A phenylalanine set between two glutamates marks the binding site on the target, an HPt domain-containing protein from Desulfovibrionaceae. Around it lies a hydrophobic patch with an acidic rim, approached here by a helical minibinder of 71 residues. All structures and binding outcomes below are computed predictions, with no experimental measurement behind them.

Target sequence: MLRDISRRYFADEFELNEPDVEELIQEALTTLAKGIEKLEQCFDQGHEAAELKEIAHALKGNLLNMGLPDQAQKALDVEDELEQDRELARSHFLALKRELENF

Starting binder: SRERIARILHRILMILASQDPRLRELYEEFLRENAGSGDSPEELAARFLEKVAKDDDFPFVRALYRIIKRR

Co-folded model of the target and the binder:
């Protein structure tokens, strides 16, 4: 379902044919996976909130570029929560991660 | 043609910069650095995206740039 939303977004917004949309989807997924992995590692290693916020901010941007504003909002929530409640932020990040695994 | 590709890249840049503040800030800085160049907006957009396409921090831009350039 998320894949269909993103596929339609790329086709419509950038006026791309299906092979080009599929290529862009694969690049976006690769980038997203790296960002998710890095954020999880940095959470696990106890990195500073500022570094975690930068990664979450990049995830938000990536999700907007994929046409997934609901998921981008969840990344923004993580970004906003990091200095107030790190464990809540991590919990919301893991939920977002699970949601994106079903892409 | 080269002019058609530059027009397409310019339109794409406007979309991406509206959604990514990091990219927007870099583009605005690029425009300031090149204010006296005499290049058209389309030429500046193409030059900027070519530069950003080499940047490991923007792999999505790189992929999109490659797709458009091969047309």
């Amino acid at each position: 379902m998320l894949r269909d939303i993103s596929r339609r977004y790329f086709a419509d917004e950038f006026e791309l044919n299906e092979p080009d949309v599929e290529e862009l989807i694969q690049e976006a997924l690769t980038t997203l996976a790296k960002g998710i992995e890095k954020l999880e590692q940095c959470f696990d290693q106890g990195h500073e909130a500022a570094e975690l916020k930068e990664i979450a901010h990049a995830l938000k941007g990536n999700l907007l570029n994929m046409g997934l504003p609901d998921q981008a909002q969840k990344a923004l929530d993580v970004e906003d929560e990091l200095e107030q409640d790190r464990e809540l932020a991590r919990s919301h990040f893991l939920a977002l991660k699970r949601e994106l695994e079903n892409f | 043609s080269r002019e058609r590709i530059a027009r397409i890249l310019h339109r794409i840049l406007m979309i991406l910069a509206s959604q990514d503040p990091r990219l927007r800030e870099l583009y605005e800085e690029f425009l300031r650095e090149n204010a006296g160049s005499g290049d058209s907006p389309e030429e500046l957009a193409a030059r900027f995206l070519e530069k950003v396409a080499k940047d490991d921090d923007f792999p999505f831009v790189r992929a999109l740039y490659r797709i458009i350039k091969r047309r």

That phenylalanine, target Phe14, meets Ile12 and Ile15 from helix 1 of the binder and Leu64 from helix 4. Binder Phe60, Ala63 and Ile67 continue the helix 4 face, while Arg11, Arg70 and Arg71 pair with target carboxylates. Each mutant is made from the best design so far and compared with it.

The first mutant, Ile67→Lys, gives a predicted loss. The isoleucine in helix 4 rests against target Leu16, Asp20, Glu23 and Leu24, whereas the lysine mutant cannot be placed reliably. A positive charge might seem suited to the nearby acids, but the position appears to need nonpolar packing more.

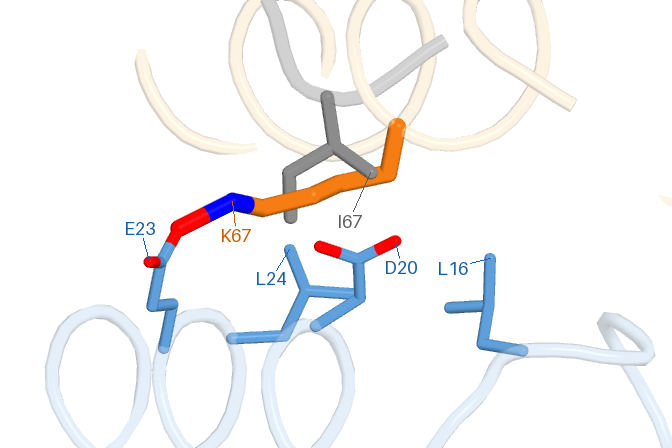
Ile67→Lys, with the old side chain in gray, the new one in orange, and target Leu16, Asp20, Glu23 and Leu24 in blue. Dashes in these pictures mark polar contacts in a single prediction; a bond that most other predictions lack is treated as absent in the text.

With Arg11→Phe in helix 1, computed binding goes down. The arginine forms a salt bridge with target Glu15, which an aromatic ring cannot supply, and the modelled complex becomes uncertain.

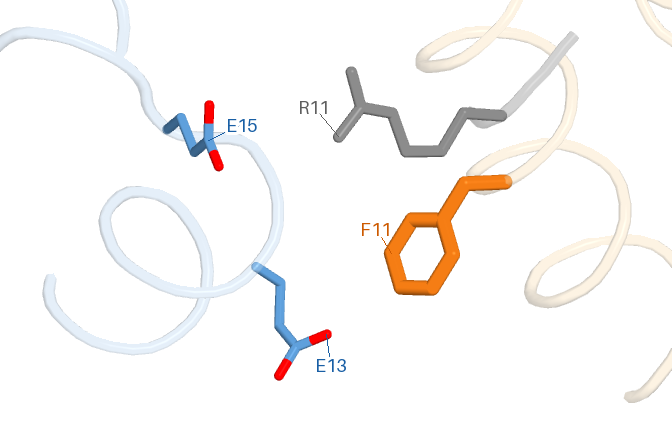
Arg11→Phe beside target Glu13 and Glu15.

Arg22→His, in helix 2, is computed to be favorable. Neither side chain holds a lasting contact with the target, so the contacts do not explain the gain. His22 is carried forward.

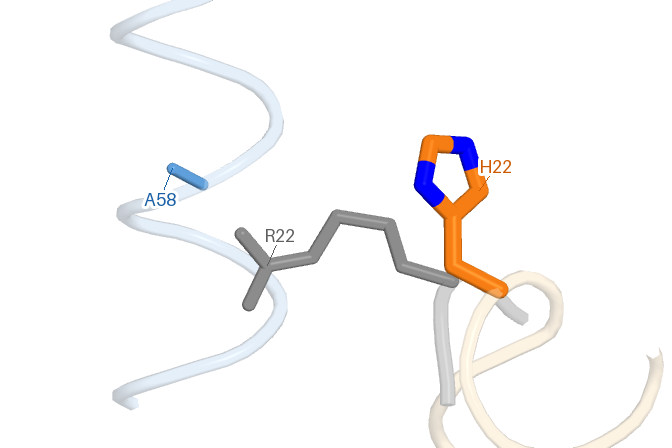
Arg22→His, shown with target Ala58.

The charge reversal Arg70→Glu decreases predicted affinity. Arg70, at the end of helix 4, bridges target Asp20 and Glu23. A glutamate probably repels both, and no dependable binding geometry emerges.

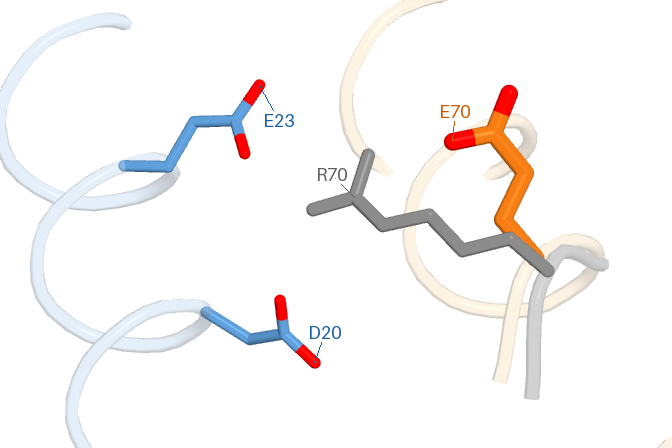
Arg70→Glu near target Asp20 and Glu23.

Leu64→Tyr brings a large predicted loss. The leucine fits against target Phe14 and Leu24, while the mutant finds no convincing seat. The likely difficulty is fitting a larger, rigid ring with a polar tip into this hydrophobic space.

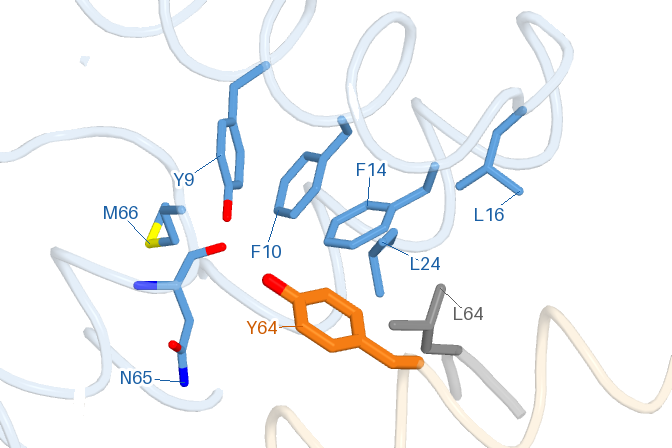
Leu64→Tyr among target residues including Phe10, Phe14, Leu16 and Leu24.

After Phe60→Thr, computed binding drops steeply. The phenylalanine reaches from helix 4 to target Phe10, Leu24, Ala28 and Asn65. Threonine is presumably too short and too polar to cover that surface, and the binder's position is left in doubt.

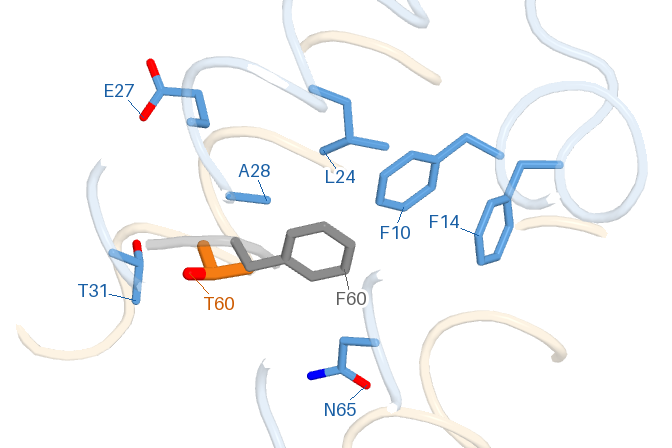
Phe60→Thr with target residues including Phe10, Leu24, Ala28 and Asn65.

Ile67→Lys, now in the design carrying His22, is computed to be strongly unfavorable. Here the isoleucine touches target Asp20, Glu23 and Leu24, and lysine again yields no trustworthy complex. Nearby acids do not seem enough to make a packing position welcome a charge.

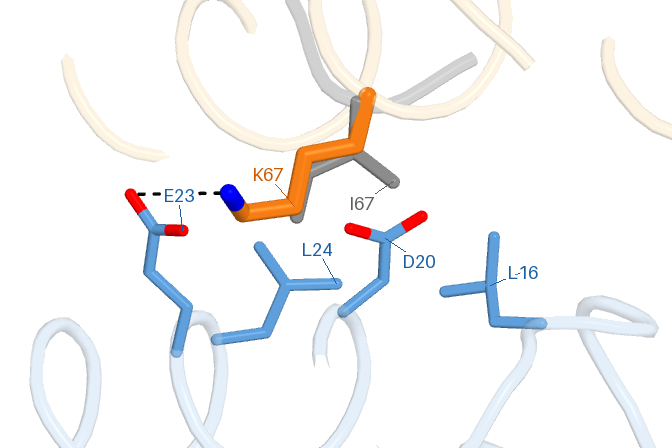
Ile67→Lys with target Leu16, Asp20, Glu23 and Leu24.

Pro59→Ala, in helix 4, leaves predicted affinity about the same. Proline only grazes target Glu27 and Thr31, and alanine just brushes Glu27, so little appears to be at stake. The best design so far keeps its proline.

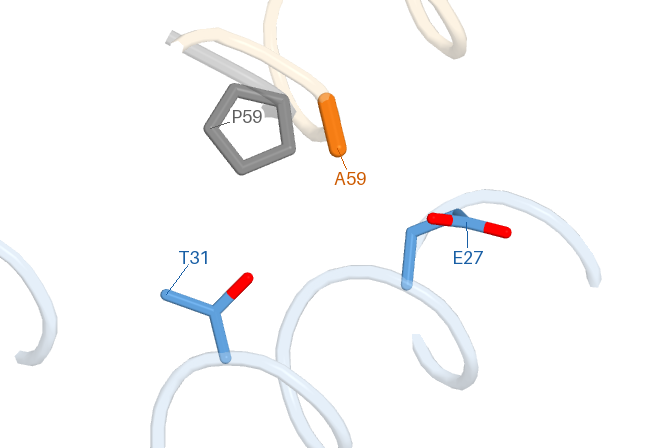
Pro59→Ala next to target Glu27 and Thr31.

Arg11→Met is predicted to be very harmful. In the current design, the arginine lies against target Glu13, donates a hydrogen bond to its backbone, and forms salt bridges with Glu13 and Glu15. Methionine is also long and flexible, yet gives no reliable placement. Taken with the phenylalanine swap, this suggests that the charged, hydrogen-bonding head is what matters.

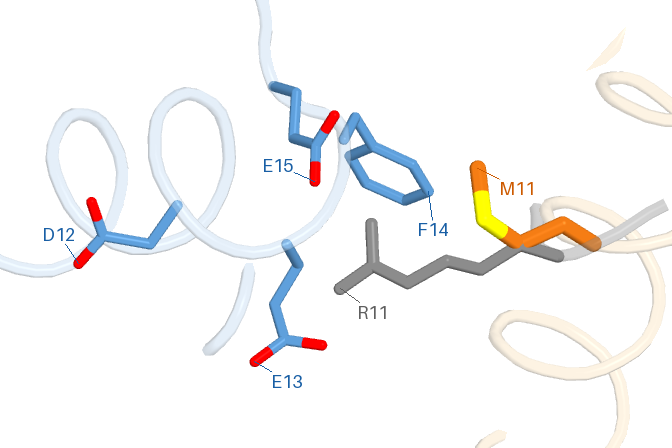
Arg11→Met alongside target Asp12, Glu13, Phe14 and Glu15.

For Ile67→Leu, predicted affinity decreases. Leucine still meets target Asp20 and Leu24 but gives up the contact with Glu23. Since the two side chains are isomers, the difference probably lies in shape, with isoleucine's branch near the backbone fitting this surface more closely.

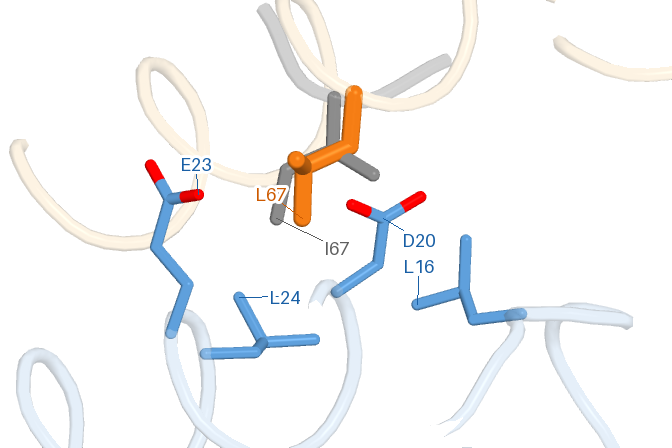
Ile67→Leu beside target Leu16, Asp20, Glu23 and Leu24.

The swap Arg70→Ala produces a predicted loss. The salt bridges to target Asp20 and Glu23 disappear, and alanine makes no persistent contact in their place. Because alanine adds no repulsion, the result suggests that the arginine contributes in its own right.

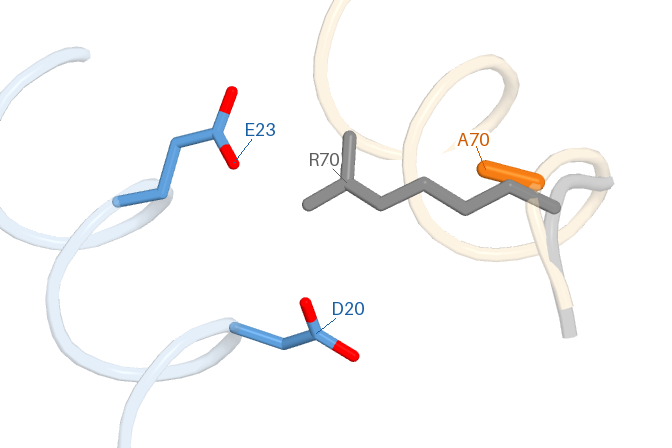
Arg70→Ala with target Asp20 and Glu23.

Phe60→Gln lowers computed binding. Glutamine retains the contact with target Ala28 but loses Phe10, Leu24 and Asn65. Binder Pro59 now settles against target Thr31, apparently too little to repay the loss of the ring.

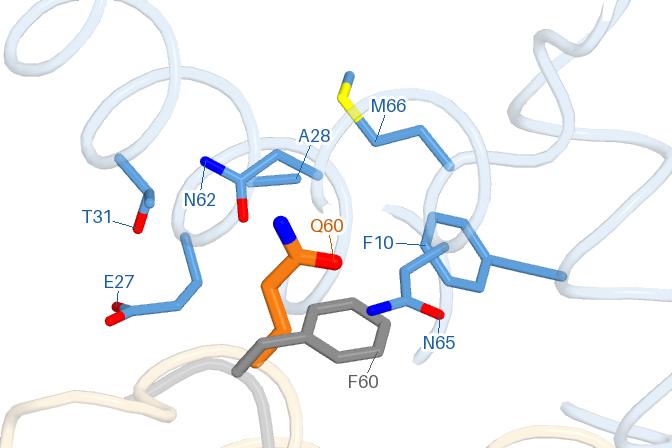
Phe60→Gln amid target residues including Phe10, Ala28, Thr31 and Asn65.

With Phe60→Glu, the predicted loss is large. The ring's packing gives way to a poorly defined complex. Glutamate is close to glutamine in size, so its charge is the likely added burden, costly to bury and close to target Glu27.

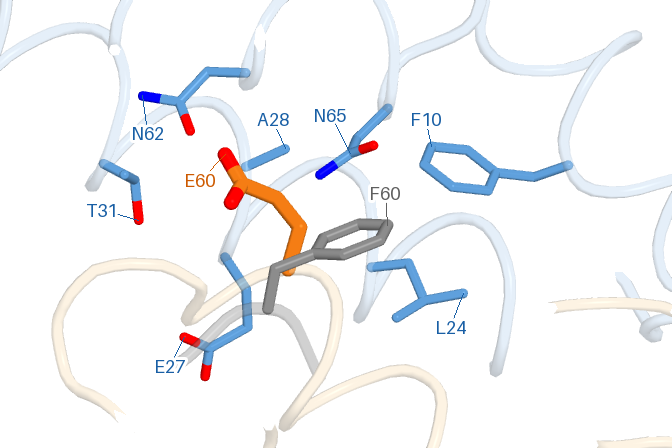
Phe60→Glu with target residues including Phe10, Leu24, Glu27 and Ala28.

Phe60→Tyr is computed to be highly unfavorable. Only a hydroxyl is added, yet the fit against target Phe10, Leu24, Ala28 and Asn65 can no longer be modelled with confidence. Aromatic character alone seems insufficient: the pocket may offer neither room nor a hydrogen-bond partner at the ring's tip.

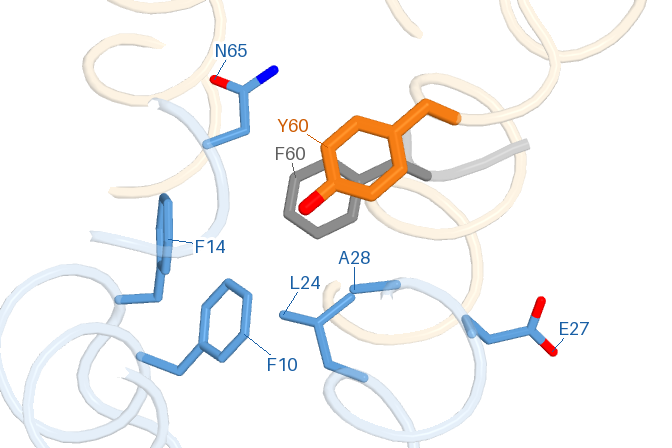
Phe60→Tyr among target residues including Phe10, Phe14, Leu24 and Asn65.

With Ala63→Thr in helix 4, predicted affinity increases. Alanine touches only target Glu27. Threonine keeps that contact, adds a hydrogen bond to the same residue and reaches Leu24. Its methyl and hydroxyl groups plausibly suit the border between hydrophobic patch and acidic rim. Thr63 joins His22 in the best design so far.

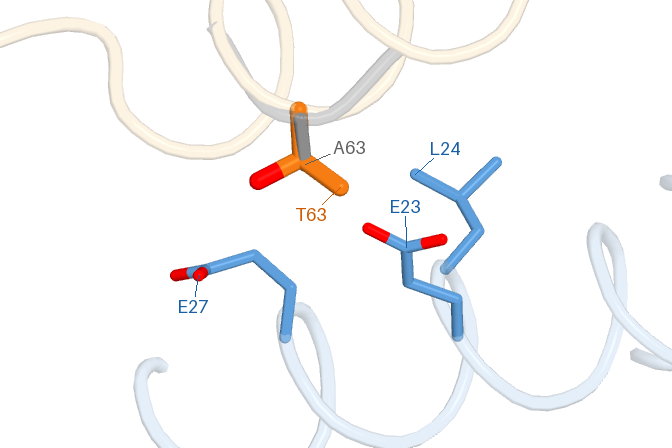
Ala63→Thr beside target Glu23, Leu24 and Glu27.

Leu64→Phe sends computed binding sharply down. The ring still contacts target Phe14 and Leu24, but hydrogen bonds are lost elsewhere, from binder Gln19 to target Tyr9 and from binder Thr63 to target Glu27. As with tyrosine here, excess bulk is the probable cause, perhaps shifting the helices out of position.

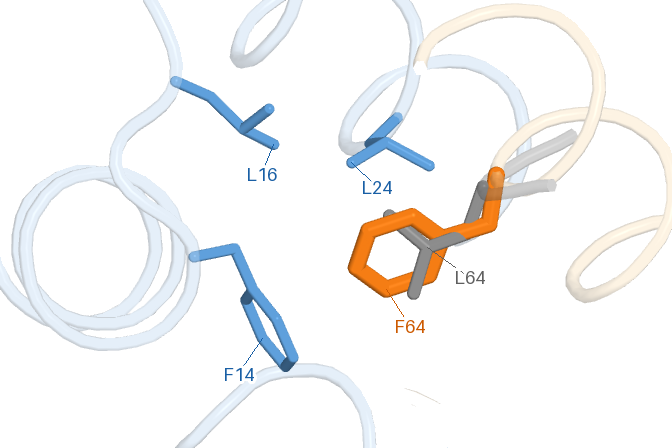
Leu64→Phe with target Phe14, Leu16 and Leu24.

Gln19→Asn, in helix 1, yields a predicted gain. Glutamine hydrogen-bonds to target Tyr9, whereas asparagine lies against target Leu64 and Asn65 and hydrogen-bonds to the latter. The shorter amide seems to benefit from combining a polar contact with close packing, and the swap is kept.

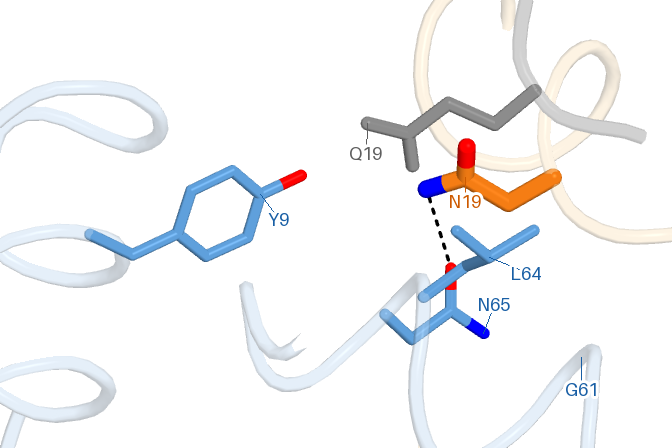
Gln19→Asn near target Tyr9, Gly61, Leu64 and Asn65.

The best design overall is Gln19→Asn + Arg22→His + Ala63→Thr, with a confidently modelled interface and a large predicted gain over the start.

Final binder: SRERIARILHRILMILASNDPHLRELYEEFLRENAGSGDSPEELAARFLEKVAKDDDFPFVRTLYRIIKRR

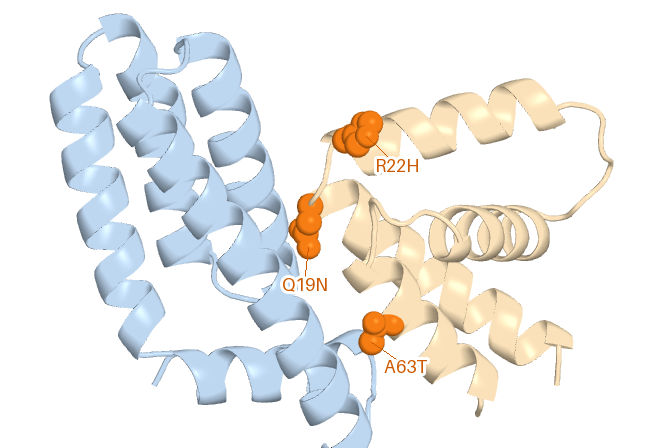
The final complex, with the target in pale blue, the binder in pale orange, and the side chains changed by Gln19→Asn + Arg22→His + Ala63→Thr as orange spheres.

The predictions favor a closely fitted hydrophobic face on binder helix 4: phenylalanine at 60 for the pocket lined by target Phe10, Leu24, Ala28 and Asn65, leucine at 64 against target Phe14 and Leu24, and isoleucine at 67. Arginines flank this face, with binder Arg11 engaging target Glu13 and Glu15, and binder Arg70 engaging target Asp20 and Glu23. Binder Ile12, Ile15, Pro21 and Arg71 also touch the target in the final model, though no mutant tests them.

At the margins, computed binding benefits from small polar side chains that both pack and hydrogen-bond, threonine at 63 and asparagine at 19. Histidine at 22 is favored for reasons the contacts do not reveal. The changes to avoid, on these predictions, are polar or charged groups at 60 (even tyrosine's hydroxyl), aromatic bulk at 64, lysine or the differently branched leucine at 67, and loss of the positive charge at 11 or 70.